Designing a helical minibinder against a bacterial nucleotidyl transferase domain

This site on a bacterial polymerase nucleotidyl transferase domain-containing protein poses a problem of mixed chemistry. Exposed leucine, valine and phenylalanine side chains lie beside acidic residues and an arginine. A binder has to cover the nonpolar surface while supplying partners for any charged or polar groups that it shields from water.

Target sequence: MTSALALSPKEKLTVATLLKEFVPDKEVWVFGSRAKGTAKPYSDLDLAIIGEEPLPLLVRVGLEEAFSSSLLPWKVDVLDWATTDAVFRDLIQKDHIVIQTPLENIR

The starting binder, a 68-residue miniprotein: DKELAEALFLSTLSENKTYYEQFPGDTELVEKFYKKMRSAFRKGKFTYAVYKKLRREFIKAIRKKLAQ

Computed backbone of the complex, before any changes:
């Protein structure tokens, strides 16, 4: 777990908690250096929020503020998949790690 | 490189459209965000790192505005 993303268990729990609070219904991917296995201890955590509808601005601002106010020792950047160009989407898809699946539709 | 910079800039255009729709009371901040991105793109200096930095600045400005 920690070696693949270079996140401690406590850091992973912090990230998971905030994602569940703000975007519980979204699939979330890590991309960039932490997904490629090239991350350094201070590397950003790059997150893509998967969806076809753009995130409400208030949700995005709230989530990014929550990460900024956390005790995480590096920056967390949130990318809205719905507004991401196809060329960049392709790059993300090639090297990503799923860290949240949306709540299952159990009916 | 140039292909990534182009993709990031196209992503910026799409983001701006949604922000105009979601934040209609203050288009000035959205315009400022766009102009900074465009300037970096035109200068050949629009990397993913620069994109992230400018996006962080924009989100912070929006948060401050909404707190008023």

The binder meets the target mainly through its first and third helices. All structures and binding changes described here are predictions of a computational model, not experimental observations. Each mutant is made from the best design so far and compared with it, and every change is to the binder.

1. L4F enlarges a leucine near the start of helix 1 that rests against target F88. Predicted affinity decreases, and the change is dropped. The phenylalanine keeps F88 and also reaches target L91, so the contacts do not explain the loss.

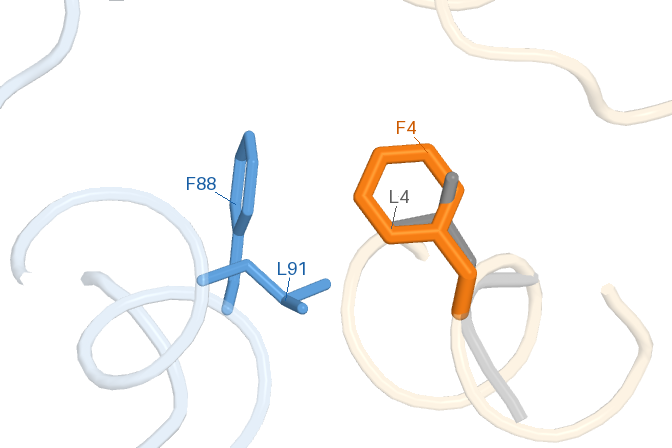
L4F beside target F88 and L91, with the old side chain in gray, the new one in orange and target residues in blue. The close-ups each come from a single predicted structure, whose polar contacts are dashed; the text goes by what most predictions agree on, which may be fewer bonds.

2. K52M and R55Y replace two cations in helix 3. Binder K52 forms salt bridges with target D44, D46 and D77, while R55 pairs with D77, hydrogen-bonds to the V78 backbone and lies near the like charge of target R60. Predicted affinity decreases sharply, and the mutant is discarded. The model cannot place it reliably. Neutral side chains probably leave the aspartates uncompensated, although neither change is tested alone.

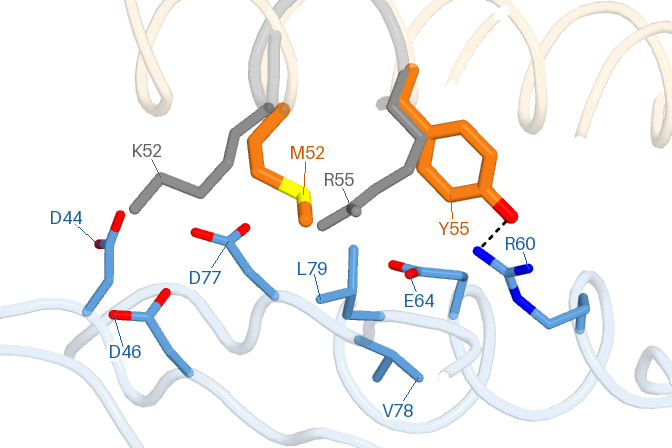
K52M and R55Y with target D44, D46, R60, D77 and V78.

3. Y48A removes a helix 3 ring that lies against target F31, D46 and F88 and hydrogen-bonds to D46. The result is a large decrease in predicted affinity, so tyrosine stays. Alanine makes no lasting contact with the target, suggesting that a large side chain is needed to cover the two phenylalanines.

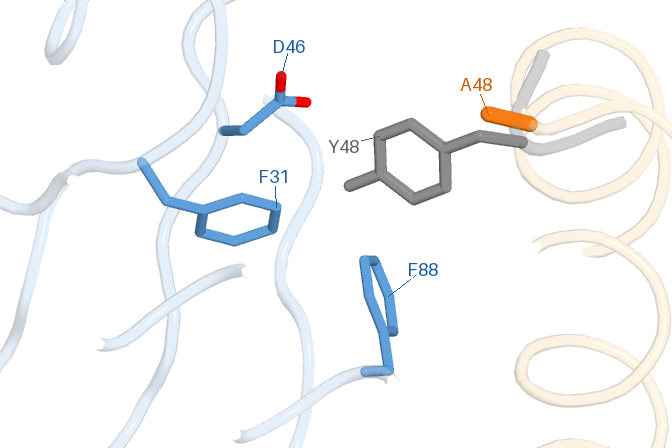
Y48A with target F31, D46 and F88.

4. Y48R and R55L exchange the same tyrosine for a cation, and the arginine that engages target D77 and V78 for a hydrocarbon. Predicted affinity decreases steeply, and neither is kept. No dependable binding arrangement emerges. Arginine may substitute poorly for an aromatic ring, and leucine cannot form a salt bridge, but their effects cannot be separated.

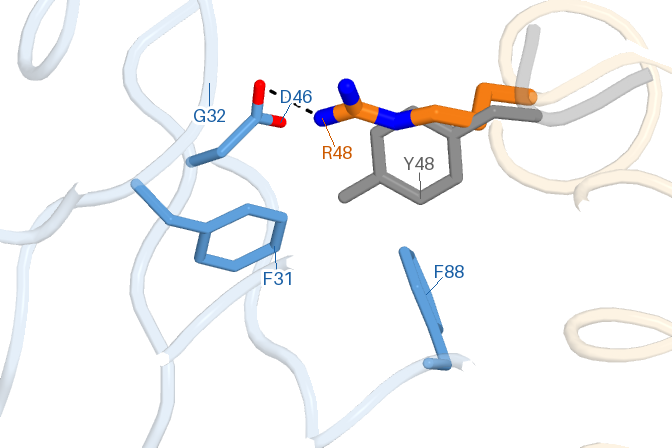
Y48R with target F31, G32, D46 and F88.

5. T18V swaps a hydroxyl for a methyl group where helix 1 touches target P54. Predicted affinity increases, making this the best design so far. Valine retains the P54 contact, and the gain comes despite the loss of a salt bridge between binder E15 and target R60. A nonpolar side chain of the same shape plausibly suits the proline ring better and costs less to remove from water.

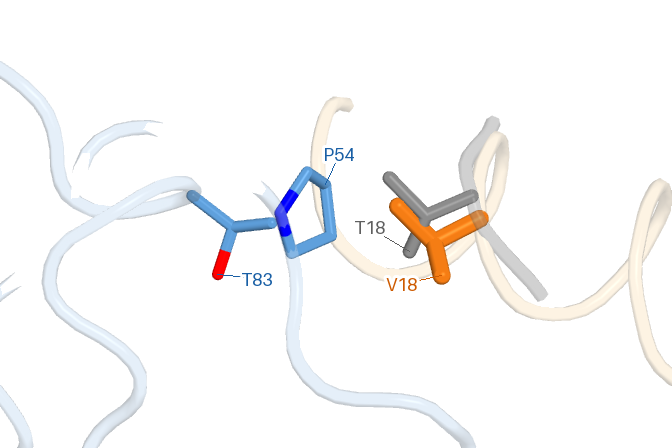
T18V with target P54 and T83.

6. E15N and Y48T alter a helix 1 glutamate that touches target T83 and the tyrosine that spans target F31, D46 and F88. A large decrease in predicted affinity follows, and the pair is rejected. The mutant's position on the target is uncertain. Given the result with Y48A, losing the ring could be enough to account for this, leaving the effect of E15N unknown.

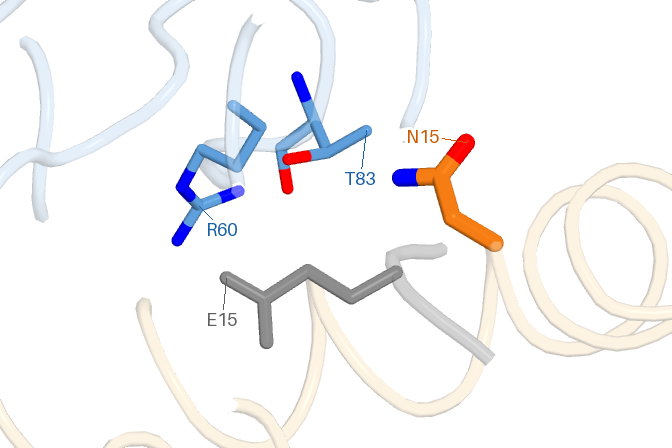
E15N, overlaid on the earlier design's pose, with target R60 and T83.

7. I59L shifts the branch point of a helix 3 side chain that contacts target V61 and E64. Predicted affinity increases, and the change is carried forward. Leucine lies against target R60 and E64, and binder R56 now touches E64 too, while the hydrogen bond from binder Y48 to target D46 and the salt bridge from R56 to target D44 disappear. Leucine may fit the hydrocarbon stems of R60 and E64 better, and it also favors a helix more than isoleucine does.

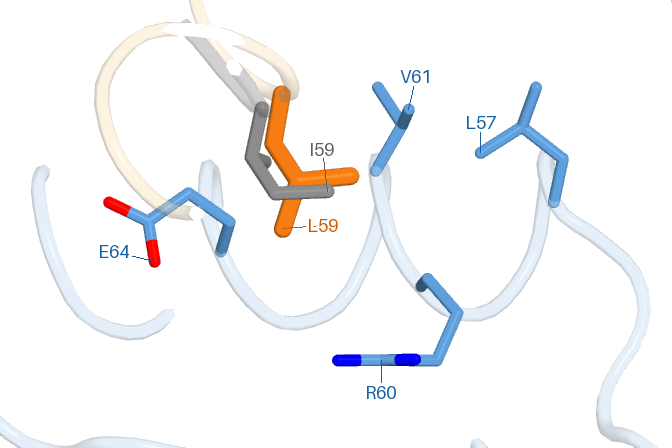
I59L with target L57, R60, V61 and E64.

8. L54I makes the reverse exchange at a helix 3 position with no persistent target contact. Predicted affinity is essentially unchanged, and leucine is retained. Isoleucine also stays clear of the target, which probably explains why the swap matters so little.

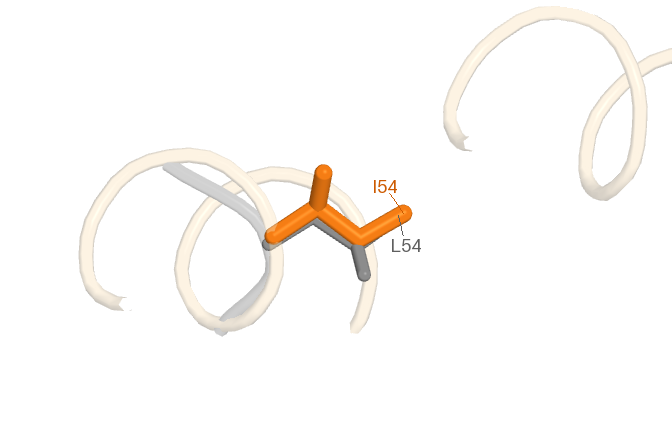
L54I, with no target residue near enough to be drawn.

9. Y19N and K60R change both interface helices. Binder Y19 touches target L57 and hydrogen-bonds to target R60, whereas binder K60 only grazes target E64. Predicted affinity increases, and the double mutant becomes the best design so far. Asparagine gives up L57 but preserves the hydrogen bond, and the new binder R60 lies against E64 and forms a salt bridge with it. Binder Y48 regains its bond to target D46, while binder R55 reaches target L79 and no longer sits close to target R60. The added ion pair and reduced repulsion are plausible causes, but neither change can be credited individually.

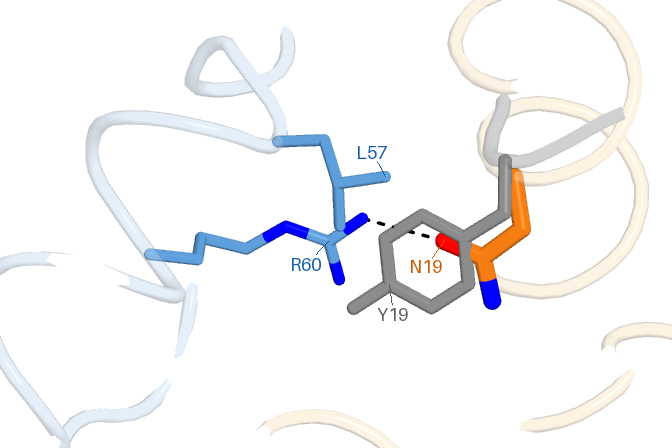
Y19N with target L57 and R60.

10. E15T shortens a helix 1 glutamate that by now only brushes target T83. There is no appreciable change in predicted affinity, and it is not adopted. Threonine hydrogen-bonds to T83 and binder Q22 gains a bond to target R60, but binder R55 loses its contact with target L79. These shifts may offset one another.

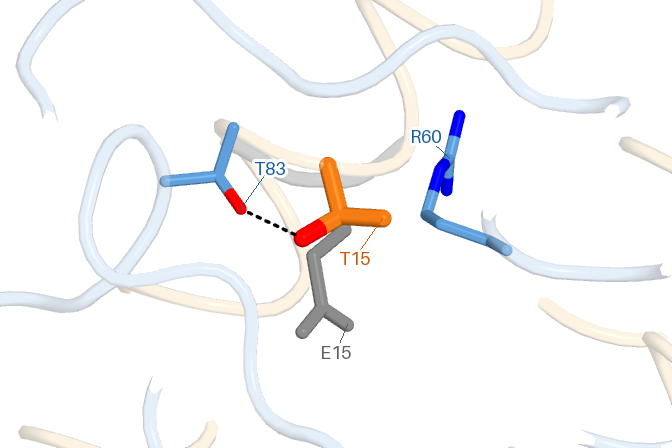
E15T with target R60 and T83.

11. Q22P and R55Q act on residues that bond to the target's main chain. Q22, at the end of helix 1, touches target P56 and L57 and hydrogen-bonds to the L57 backbone; R55 engages target D77, the V78 backbone and L79. Predicted affinity decreases greatly, and both changes are abandoned. The model finds no convincing complex. Proline has no side-chain amide and can distort a helix, while glutamine lacks the charge to pair with D77, so either could be responsible.

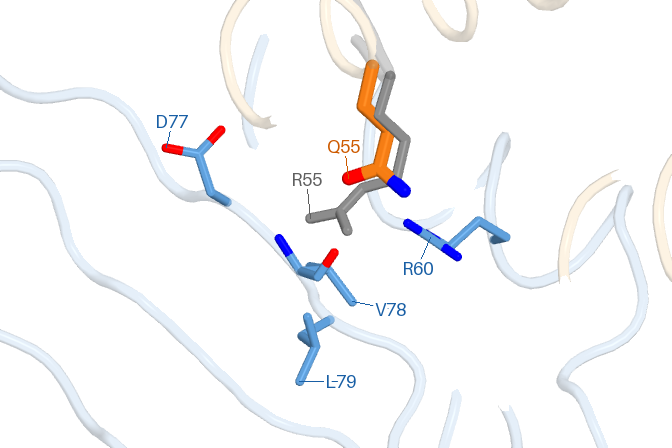
R55Q with target R60, D77, V78 and L79.

12. L10Y and Q22R enlarge two helix 1 residues, the leucine touching target D85 and the glutamine against target P56 and L57. The mutant shows a large decrease in predicted affinity and is set aside. Tyrosine still touches D85, but arginine shifts to contact target P54 and bond with the P54 and L55 backbone. Binder N19 also loses its hydrogen bond to target R60. Disruption around L57 is a likely cause, though L10Y may contribute.

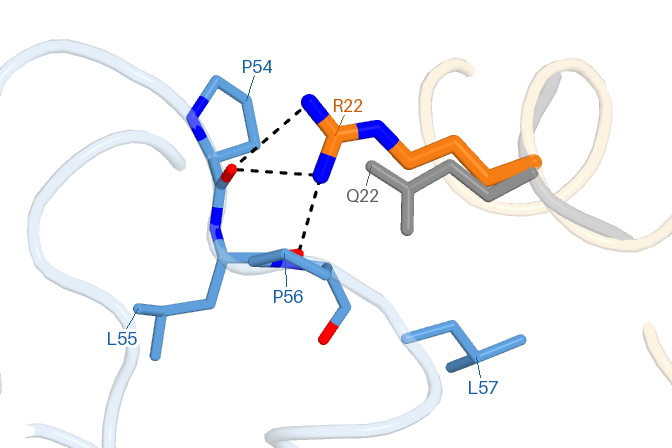
Q22R with target P54, L55, P56 and L57.

13. N19F and F23H replace the asparagine bonded to target R60 and a phenylalanine, in the loop after helix 1, that touches target L57. Predicted affinity decreases, leaving the best design so far as it was. Both new rings contact L57, but the hydrogen bond is gone and binder R55 again approaches target R60. The loss may reflect the missing polar partner for that arginine, the more polar histidine against a leucine, or both.

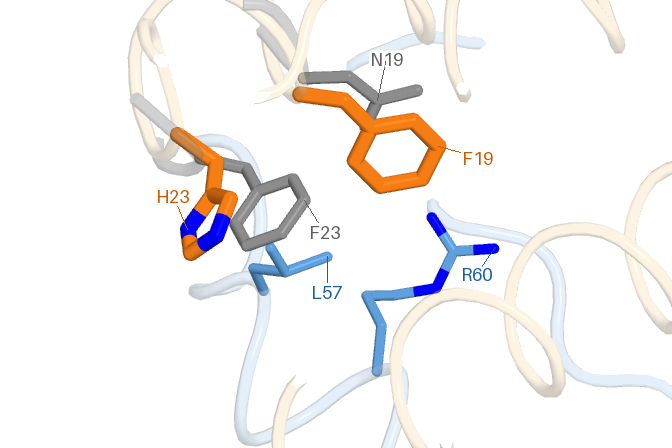
N19F and F23H with target L57 and R60.

14. L10R and Y48W alter the leucine beside target D85 and the tyrosine over target F31, D46 and F88. Predicted affinity holds about level, and neither is carried forward. Arginine adds a salt bridge with D85, while tryptophan preserves the tyrosine's contacts, including the D46 hydrogen bond, and also reaches target D77. Another large aromatic donor thus appears acceptable at position 48, although opposing effects of the two changes cannot be excluded.

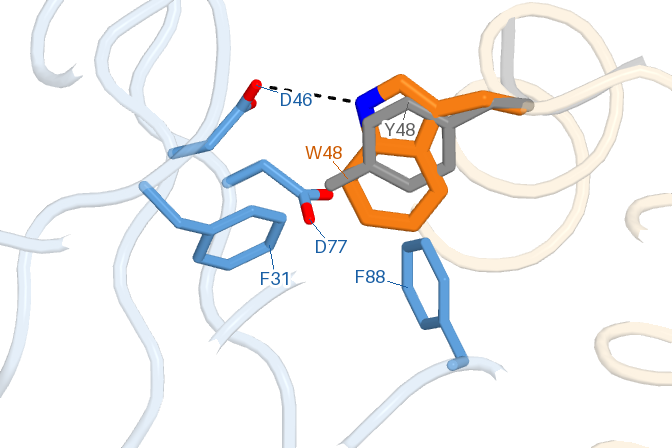
Y48W with target F31, D46, D77 and F88.

15. A7T and Q22Y add bulk at both ends of helix 1, where A7 sits against target D85 and V87 and Q22 meets target P56 and L57. Predicted affinity decreases substantially, so the pair is discarded. How this mutant would dock remains unresolved. Threonine may crowd a close contact, and tyrosine may be unable to reproduce the glutamine's backbone bonding.

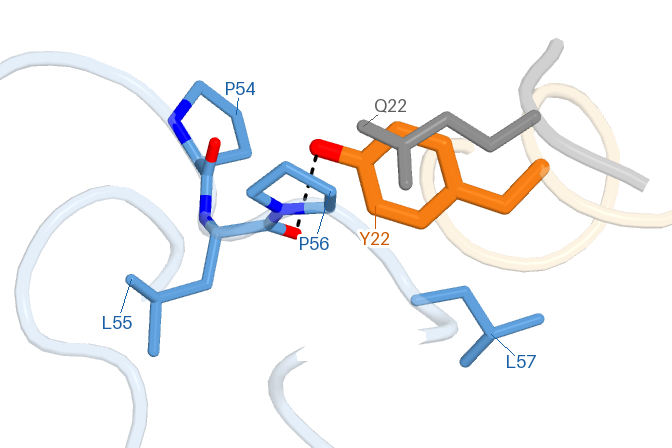
Q22Y with target P54, L55, P56 and L57.

16. Y20T and I62V shrink a helix 1 residue with no stable target contact and a helix 3 residue touching target L57 and V61. Predicted affinity increases, giving a new best design so far. Threonine remains off the interface, and valine keeps both contacts. Binder V18 now reaches target T83, binder Q22 hydrogen-bonds to target R60, and binder L59 touches target V61. The smaller side chains may let the helices settle closer, but the share due to each is unknown.

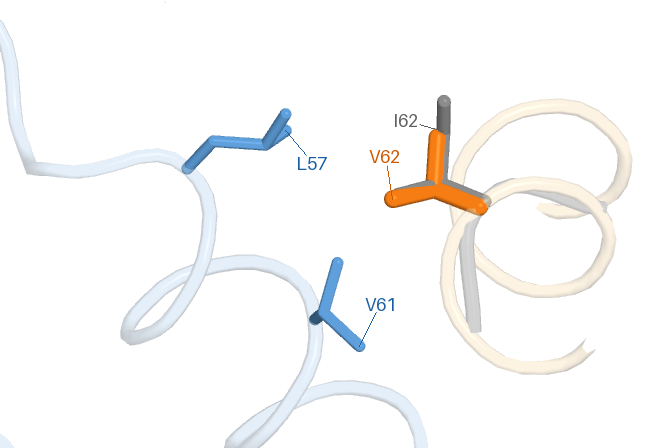
I62V with target L57 and V61.

17. S11T adds a methyl group to the helix 1 serine that hydrogen-bonds to the backbone of target D85. Predicted affinity remains about the same, and serine stays. Threonine keeps the bond and also touches target T84, which suggests that the extra methyl is accommodated but contributes little.

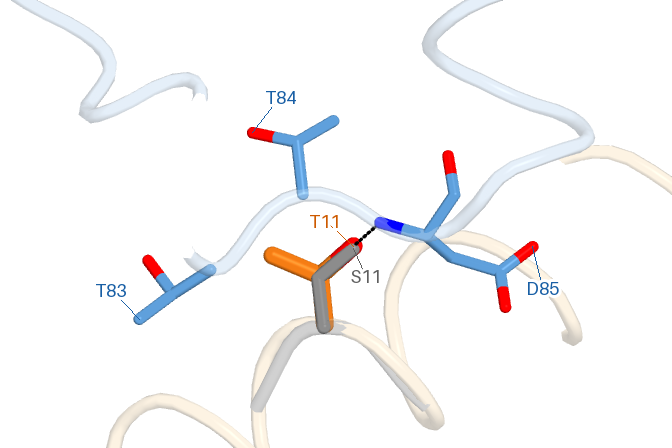
S11T with target T83, T84 and D85.

18. N19H and Q22R replace two helix 1 amides that hydrogen-bond to target R60, with Q22 also touching target P56 and L57 and bonding to the L55 and L57 backbone. Predicted affinity decreases by a wide margin, and the mutant is rejected. Histidine makes no sustained contact, and arginine retains only the L55 bond and the L57 contact. Binder A7 gains target F88, but binder V18 and Y51 lose target T83 and L79, and Y48 loses its bond to target D46. Binder R55 is again close to target R60. Removing that arginine's neutral partners while adding positive charge nearby probably unsettles the interface.

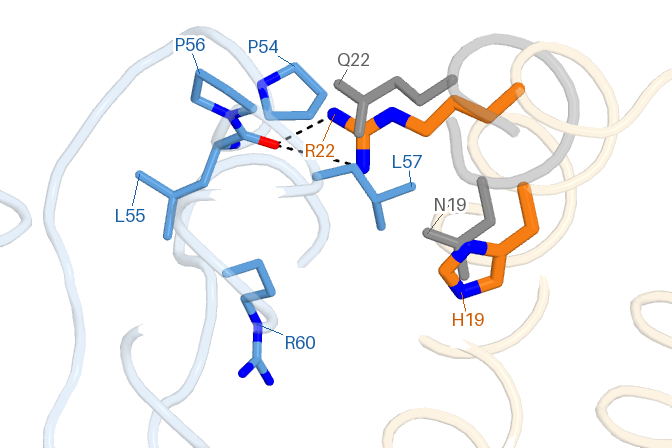
N19H and Q22R with target P54, L55, P56, L57 and R60.

The best design overall is mutant 16, which combines T18V, Y19N, Y20T, I59L, K60R and I62V. Its interface is modelled with confidence, and its predicted affinity is far higher than that of the starting binder.

Final sequence: DKELAEALFLSTLSENKVNTEQFPGDTELVEKFYKKMRSAFRKGKFTYAVYKKLRREFLRAVRKKLAQ

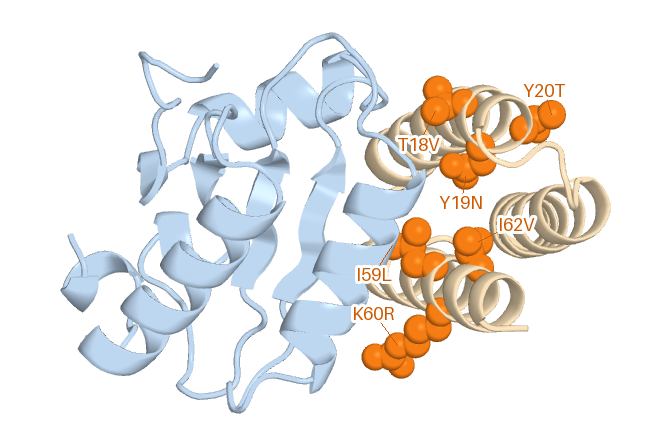
The final complex, with the target in pale blue, the binder in pale orange and side chains that differ from the start as orange spheres.

For this target, the predictions favor a large aromatic residue at binder position 48, covering target F31 and F88 and able to hydrogen-bond to D46. They favor cations at binder positions 52 and 55, facing target D44, D46 and D77, and arginine at binder position 60, facing target E64. Neutral amides at binder positions 19 and 22 suit target R60, with Q22 also bonding to the backbone of target L55 and L57. The evidence for these cations and amides comes from paired changes and is less direct than that for position 48.

On the nonpolar surface, the predictions favor modest aliphatic side chains: binder V18 against target P54, L59 against target R60, V61 and E64, and, less certainly, V62 against target L57 and V61. Leucine is preferred to phenylalanine at binder position 4, and either serine or threonine serves at position 11. They argue against removing the ring at position 48, neutralizing R55 or replacing Q22, since every mutant that does so has much lower predicted affinity. Extra contacts alone, as at positions 4 and 11, bring no predicted gain.